The starting design is a nanobody against glutathione peroxidase, and it has no reliably predicted way of sitting on that target. All structures and outcomes here come from computation, not from binding experiments.

Target sequence: MASIDSFSAPALAGEMVDFSRFRNQVVLIVNVASQCGYTPQYEGLEALYRDYKDRGFTVLGFPCDQFGHQEPGSASEIQDFCSRTYNVTFPLFAKIEVNGPHAHAIYTWLKNEKPGVLGTQGIKWNFTKFLLGRDGQVRARYGSSTKPEELRPAIEQALDDAPADPQP

Starting nanobody: QVQLQESGGGLVQAGGSLRLSCAASGTTIDFYDMGWYRQAPGKERELVAGIDPDGKANYADSVKSRFTISRDNAKNTVYLQMNSLKPEDTAVYYCAASDFLDPDRLYWGQGTQVTVSS

Computed backbone of the complex, before any changes:
Amino acid sequence: MASIDSFSAPALAGEMVDFSRFRNQVVLIVNVASQCGYTPQYEGLEALYRDYKDRGFTVLGFPCDQFGHQEPGSASEIQDFCSRTYNVTFPLFAKIEVNGPHAHAIYTWLKNEKPGVLGTQGIKWNFTKFLLGRDGQVRARYGSSTKPEELRPAIEQALDDAPADPQP
Amino acid sequence: QVQLQESGGGLVQAGGSLRLSCAASGTTIDFYDMGWYRQAPGKERELVAGIDPDGKANYADSVKSRFTISRDNAKNTVYLQMNSLKPEDTAVYYCAASDFLDPDRLYWGQGTQVTVSS
């Protein structure tokens, strides 16, 4: 059965990150864009990261240009925007696709684990959020309009749970 | 804001067929997930079928192989073809749409009654 530690992706700066490093952490995975009406959510995502990172929480941001062409920039342009405008310190990854035949494998998995309200799987817009528990499994999916501050109760509950996984 | 109007309901004998239509207005449905729910007397509303913008469908187990959801984005319309109808399919059928900006919220039609007699 797949879990978060089954995946890897290149960071925005280029190095490959093996997601086994997030084992036993609560993880929020978000597809992001710099030119979207929801882009101010970076501020809330950073606040969640800072508030909870020392308790075993992280945010993984995946830039994606599939929704309205709102992330057209290069890796260096994306990095510059995020640090200058929103002081983002949580991990950002190289630009990916989240829908279609070239979707990154982690998004194929996320969508299969938590479909939308009509049973459909596709990511609908920028800033769609997936919360993963300490066991590396997908707990919930949240749409673009769900603000980061609304996730605090779910994050708190996930942080309070013990891993269910036997020791390797 | 999307508005939905169902039509095509009615009385049909068991084993018969019926085609429901859901006409959308207020916006195009090109990027919406669309679906059908039903509510029988005394029961909770349940998902019957869903269809994404690319045409990929999903179905409740109770209707698989008998019902087919389809969409015609050019006509801004969604259909539910219901074959081999059974009395337990009797319900009010509601068209639903998921706004791509707020996909956790559903917009609903007024419903159309389907009655399957034995």
């Amino acid at each position: 059965m797949a879990s978060i530690d089954s995946f890897s992706a290149p960071a925005l700066a280029g190095e490959m990150v093996d997601f086994s490093r997030f084992r036993n952490q609560v993880v929020l995975i978000v597809n992001v864009a710099s030119q979207c009406g929801y882009t101010p959510q970076y501020e809330g995502l950073e606040a969640l990261y800072r508030d909870y990172k020392d308790r075993g929480f992280t945010v993984l941001g995946f830039p994606c240009d599939q929704f309205g062409h709102q992330e057209p920039g290069s890796a260096s342009e994306i990095q510059d925007f995020c640090s200058r405008t929103y002081n983002v310190t949580f991990p950002l990854f190289a630009k990916i696709e989240v829908n279609g035949p070239h979707a990154h494998a982690i998004y194929t998995w996320l969508k299969n684990e938590k479909p939308g309200v009509l049973g459909t799987q596709g990511i609908k817009w920028n800033f769609t959020k997936f919360l993963l528990g300490r066991d590396g499994q997908v707990r919930a999916r949240y749409g673009s309009s769900t603000k980061p501050e609304e996730l605090r109760p779910a994050i708190e509950q996930a942080l309070d749970d013990a891993p269910a996984d036997p020791q390797p | 804001q999307v508005q939905l109007q169902e039509s095509g309901g009615g009385l049909v004998q068991a084993g018969g067929s019926l085609r429901l239509s859901c006409a959308a207005s207020g916006t195009t449905i090109d990027f919406y997930d669309m679906g059908w729910y039903r509510q029988a007397p005394g029961k909770e509303r349940e998902l019957v079928a869903g269809i994404d913008p690319d045409g990929k469908a999903n179905y409740a187990d109770s209707v698989k192989s008998r019902f087919t959801i389809s969409r015609d984005n050019a006509k801004n319309t969604v259909y539910l073809q219901m074959n081999s109808l059974k009395p337990e399919d009797t319900a009010v059928y509601y068209c639903a749409a998921s706004d791509f900006l707020d996909p956790d919220r559903l917009y609903w039609g007024q419903g159309t009654q389907v009655t399957v007699s034995s």

Residues are numbered sequentially along each chain, not by an antibody scheme. All mutations are in the binder, and each mutant is built on the best design so far and compared with it.

G50S+L101S reduces predicted binding. It adds a small polar side chain in CDR2 and trades a hydrophobic one for serine in CDR3. Neither this mutant nor the start can be placed reliably, so contacts cannot explain the loss.

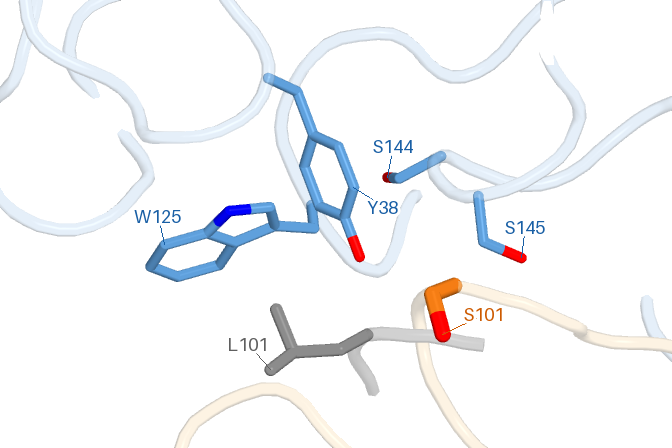
L101S near target Y38, W125, S144 and S145, with the old side chain gray, the new one orange and target residues blue. Only one of the repeated predictions is pictured each time, with dashes for its possible hydrogen bonds; the discussion ignores those that don't recur across predictions.

With N58I+P103L, predicted binding is weaker than for the start. CDR2 gives up a hydrogen-bonding amide and CDR3 a rigid proline, both for hydrophobic side chains. The placement stays uncertain, leaving the cause open.

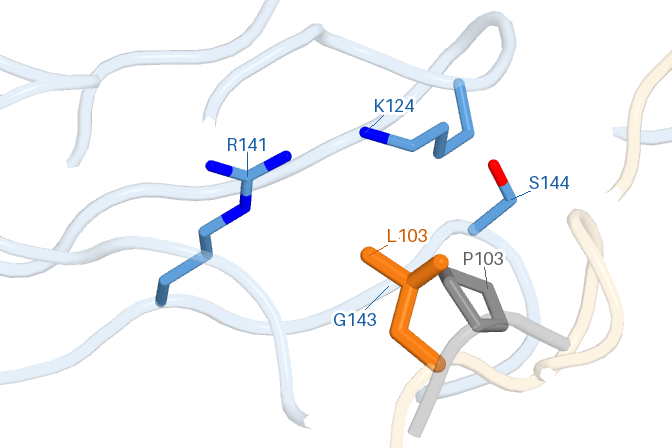
P103L beside target K124, R141, G143 and S144.

I51F+L106Y gives a predicted loss. Aromatic rings replace aliphatic side chains in CDR2 and CDR3, but no clear interface emerges to interpret. The start remains the best design so far.

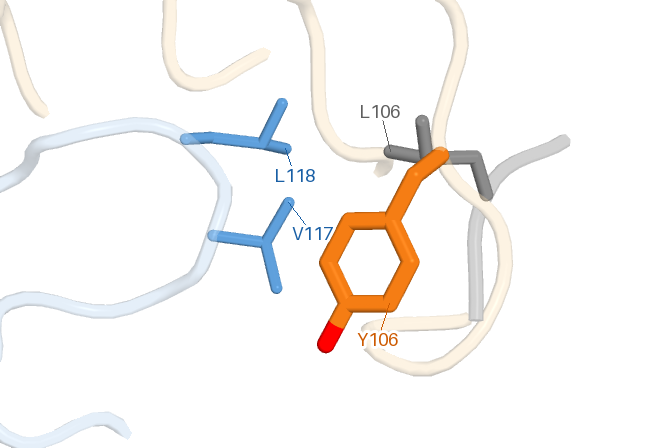
L106Y with target V117 and L118.

L101E+P103D improves predicted binding, and the nanobody now takes a defined position. In CDR3, the new D103 forms a salt bridge with target R141 and rests against target K124, while E101 only grazes target Y38 and S144. An acid facing two basic residues is a plausible source of the gain, though the mutations are not tested separately. Both are carried forward.

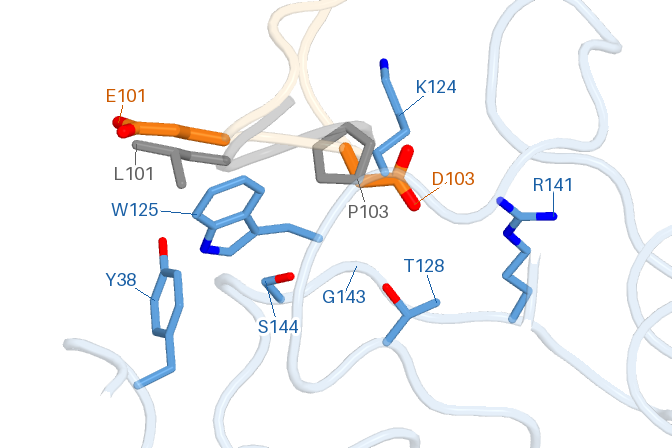
L101E and P103D among target Y38, K124, W125, R141 and S144.

For G35N+D103G, predicted binding is much weaker. Binder G35 in CDR1 lightly touches target L118, where asparagine may not fit, and glycine at 103 removes the acid that pairs with target R141. Either change could explain why the mutant has no dependable pose.

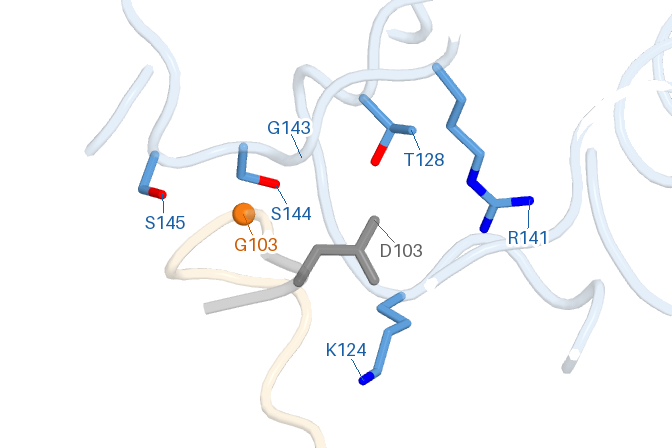
D103G laid onto the earlier design's pose, near target K124, R141 and S144.

G50D+A97P brings a large predicted loss. Beforehand, binder G50 brushes target L118 and T120, and binder A97 also brushes L118; afterwards the placement is unclear. Aspartate may force a charge against the leucine, while proline may distort the base of CDR3.

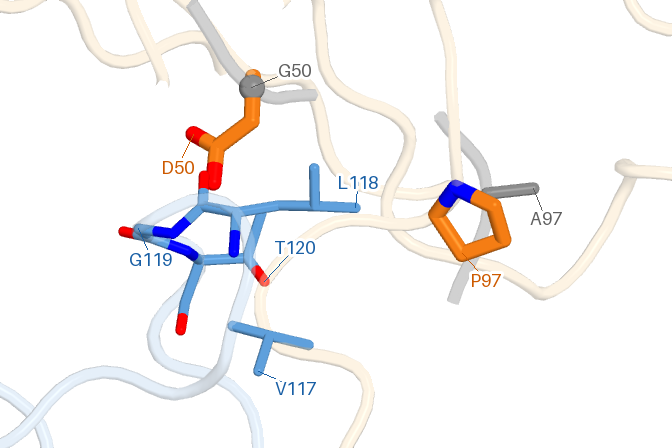
G50D and A97P overlaid on the earlier design's pose, with target V117 to T120.

S98R+F100W weakens predicted binding and leaves the pose unresolved. In the best design so far, S98 hydrogen-bonds to target K124 and F100 lies against target W125. Arginine would put a long, positive side chain near that lysine, and tryptophan may be too bulky for the space at 100.

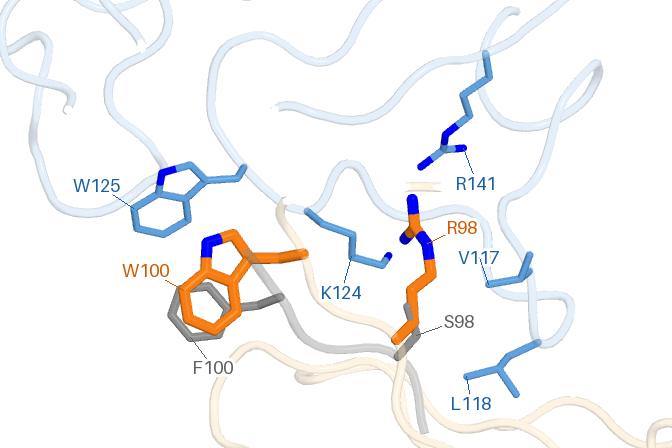
S98R and F100W with target V117, L118, K124, W125 and R141.

With D33I+D99F, predicted binding is stronger. In CDR1, D33 gives up a hydrogen bond to target T120 and a salt bridge to target K124, and I33 instead packs against target L118 and T120, suggesting that this loop suits a nonpolar partner. In CDR3, position 99 loses its backbone hydrogen bond to K124, and F99 makes no lasting target contact.

The surrounding interface shifts too. Binder Y37 gains a hydrogen bond to the target L118 backbone, F100 settles against target K124, and E101 hydrogen-bonds to target Y38. Lost are binder D52's packing on target T120 and the hydrogen bonds from binder N58 to the target G119 backbone and from binder S98 to target K124. The gain may reflect this whole rearrangement, and both mutations are kept.

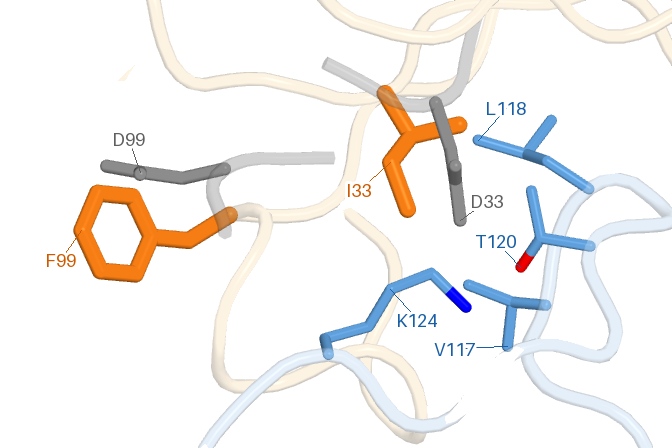
D33I and D99F alongside target V117, L118, T120 and K124.

E101P+D102S sharply reduces predicted binding. Binder E101 hydrogen-bonds to target Y38, leans on W125 and pairs backbone to backbone with S144. Binder D102 hydrogen-bonds to the backbone of target S144 and S145 and to the S145 side chain. Proline lacks both the acid and a backbone NH, and serine is shorter and neutral, so this network probably fails. No reliable pose remains.

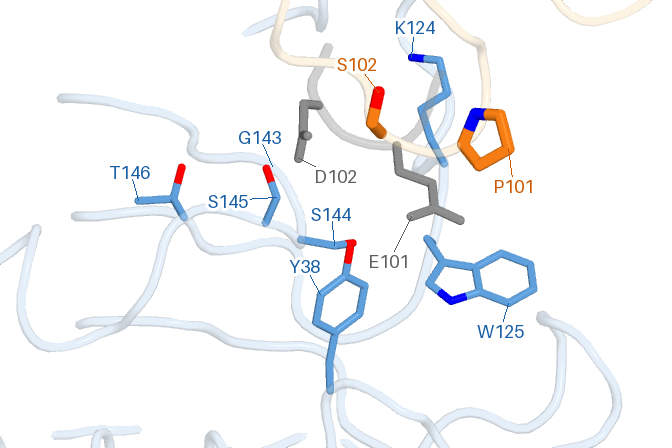
E101P and D102S with target Y38, W125, S144 and S145.

G50Y+F100L makes predicted binding much weaker, with no settled placement. Tyrosine may crowd the spot where binder G50 just reaches target L118, and leucine removes the ring that binder F100 lays against target K124. Serine, aspartate and tyrosine at 50 all accompany losses, hinting at little room there, though each comes with a second mutation.

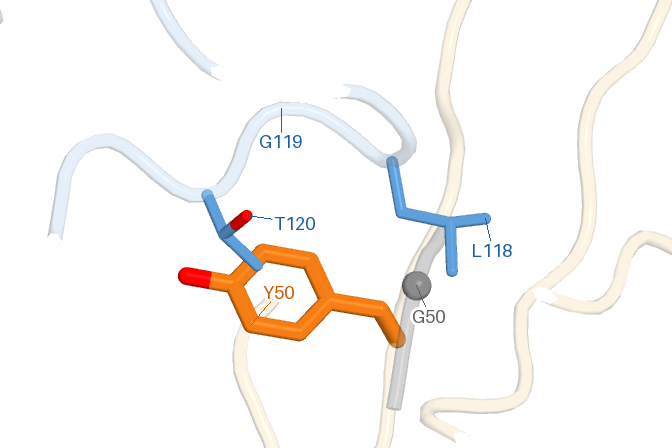
G50Y next to target L118, G119 and T120.

The result of I33Q+D103V is a large predicted loss. Glutamine puts a polar group where I33 meets target L118 and T120. Binder D103 by now forms salt bridges with both target K124 and R141, packs against G116 and shares a backbone hydrogen bond with V117. Valine cannot supply that charge pairing, and the mutant has no well-defined position.

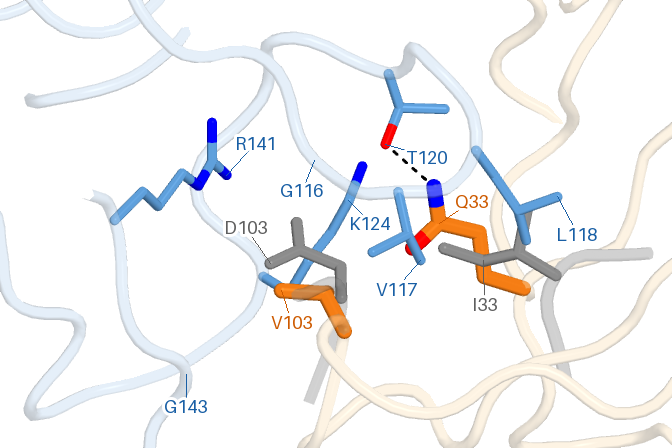
I33Q and D103V amid target V117, L118, T120, K124 and R141.

F100Y+R105K yields a predicted gain. Y100 rests on target K124 just as phenylalanine does. K105 keeps the arginine's positive charge and its faint contacts with target V117 and T146, but not the one with S145. These small differences do not explain the improvement. Both mutations pass into the best design so far.

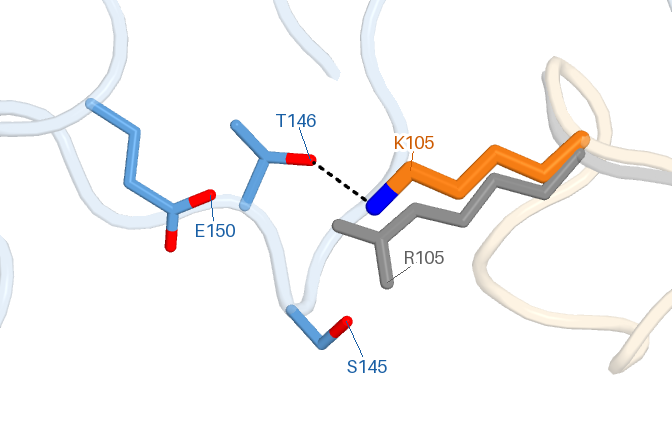
R105K near target S145, T146 and E150.

With D102G+D103Q, predicted binding is greatly reduced and the pose becomes uncertain. Glycine removes the side chain that engages target S144 and S145. Glutamine can still hydrogen-bond but cannot form salt bridges with target K124 and R141. Along with the glycine and valine mutants at 103, this suggests that the negative charge matters there.

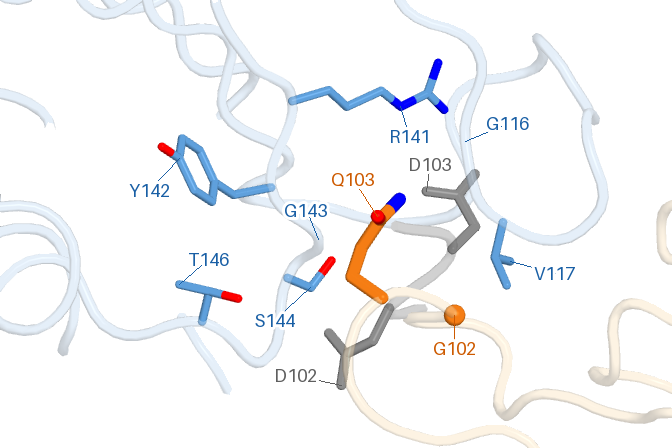
D102G and D103Q with target G116, V117, R141, G143 and S144.

D104L+K105I leaves predicted binding far weaker. Binder D104 lies against target R141 and Y142 and hydrogen-bonds to the G143 backbone, whereas binder K105 only skims target V117 and T146. The mutant cannot be placed with confidence, perhaps because two hydrophobic residues are a poor match for this largely polar patch.

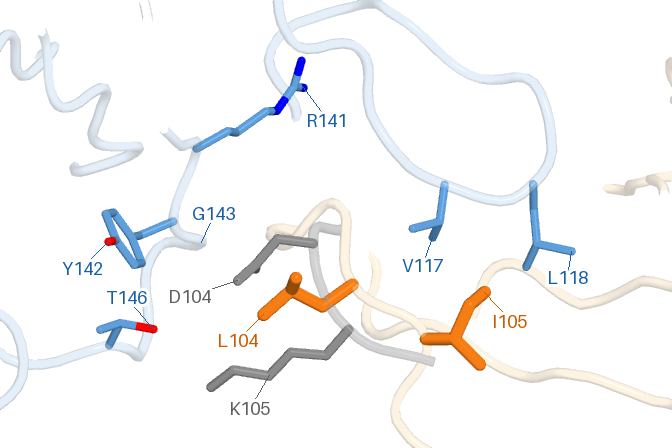
D104L and K105I laid onto the earlier design's pose, with target V117, R141, Y142, G143 and T146.

S98T+K105E produces a large predicted loss and no clear pose. Binder S98 has only glancing contact with target V117 and L118, and K105 is similarly peripheral, so the contacts say little about why. A branched side chain at 98, or another acid after four consecutive ones, might alter the shape of CDR3.

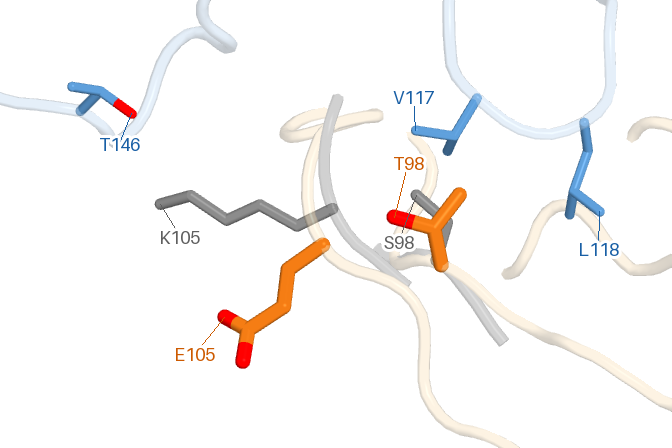
S98T and K105E beside target V117, L118 and T146.

The best design overall is the start with D33I+D99F+F100Y+L101E+P103D+R105K. Its predicted binding is much stronger than that of the start, and its interface is modelled with moderate confidence.

Final nanobody: QVQLQESGGGLVQAGGSLRLSCAASGTTIDFYIMGWYRQAPGKERELVAGIDPDGKANYADSVKSRFTISRDNAKNTVYLQMNSLKPEDTAVYYCAASFYEDDDKLYWGQGTQVTVSS

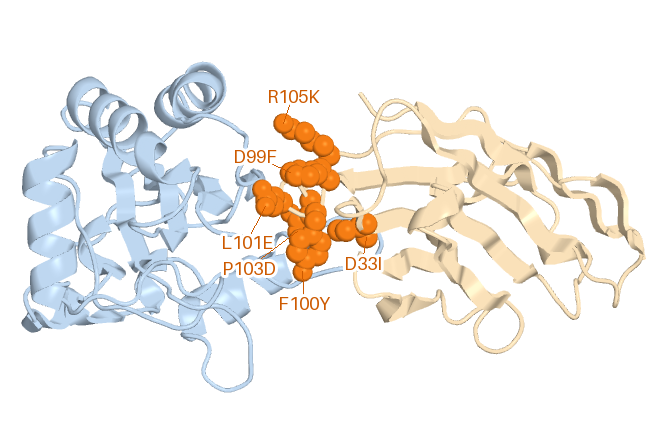
The final complex, with the target pale blue, the binder pale orange and side chains that differ from the start as orange spheres.

Against this target, the predictions favor an acidic run in the binder's CDR3. E101 reaches target Y38, W125 and S144, D102 hydrogen-bonds to target S144 and S145, D103 pairs with target K124 and R141, and D104 lies along target R141 to G143. Just before this run, phenylalanine or tyrosine at binder position 100 covers target K124.

They also favor a largely nonpolar cradle for the target's V117 to T120 loop. Binder I33, L106 and the framework residues Y37 and L47 all pack around target L118, while binder Y37 and N58 hydrogen-bond to its backbone.

The predictions argue against removing the binder's acids at 101 to 104, making 33 polar, enlarging G35, G50 or S98, putting proline at 97, using leucine or tryptophan at 100, or losing the positive charge at 105. Because every mutant changes two residues, each of these single-position preferences is an inference.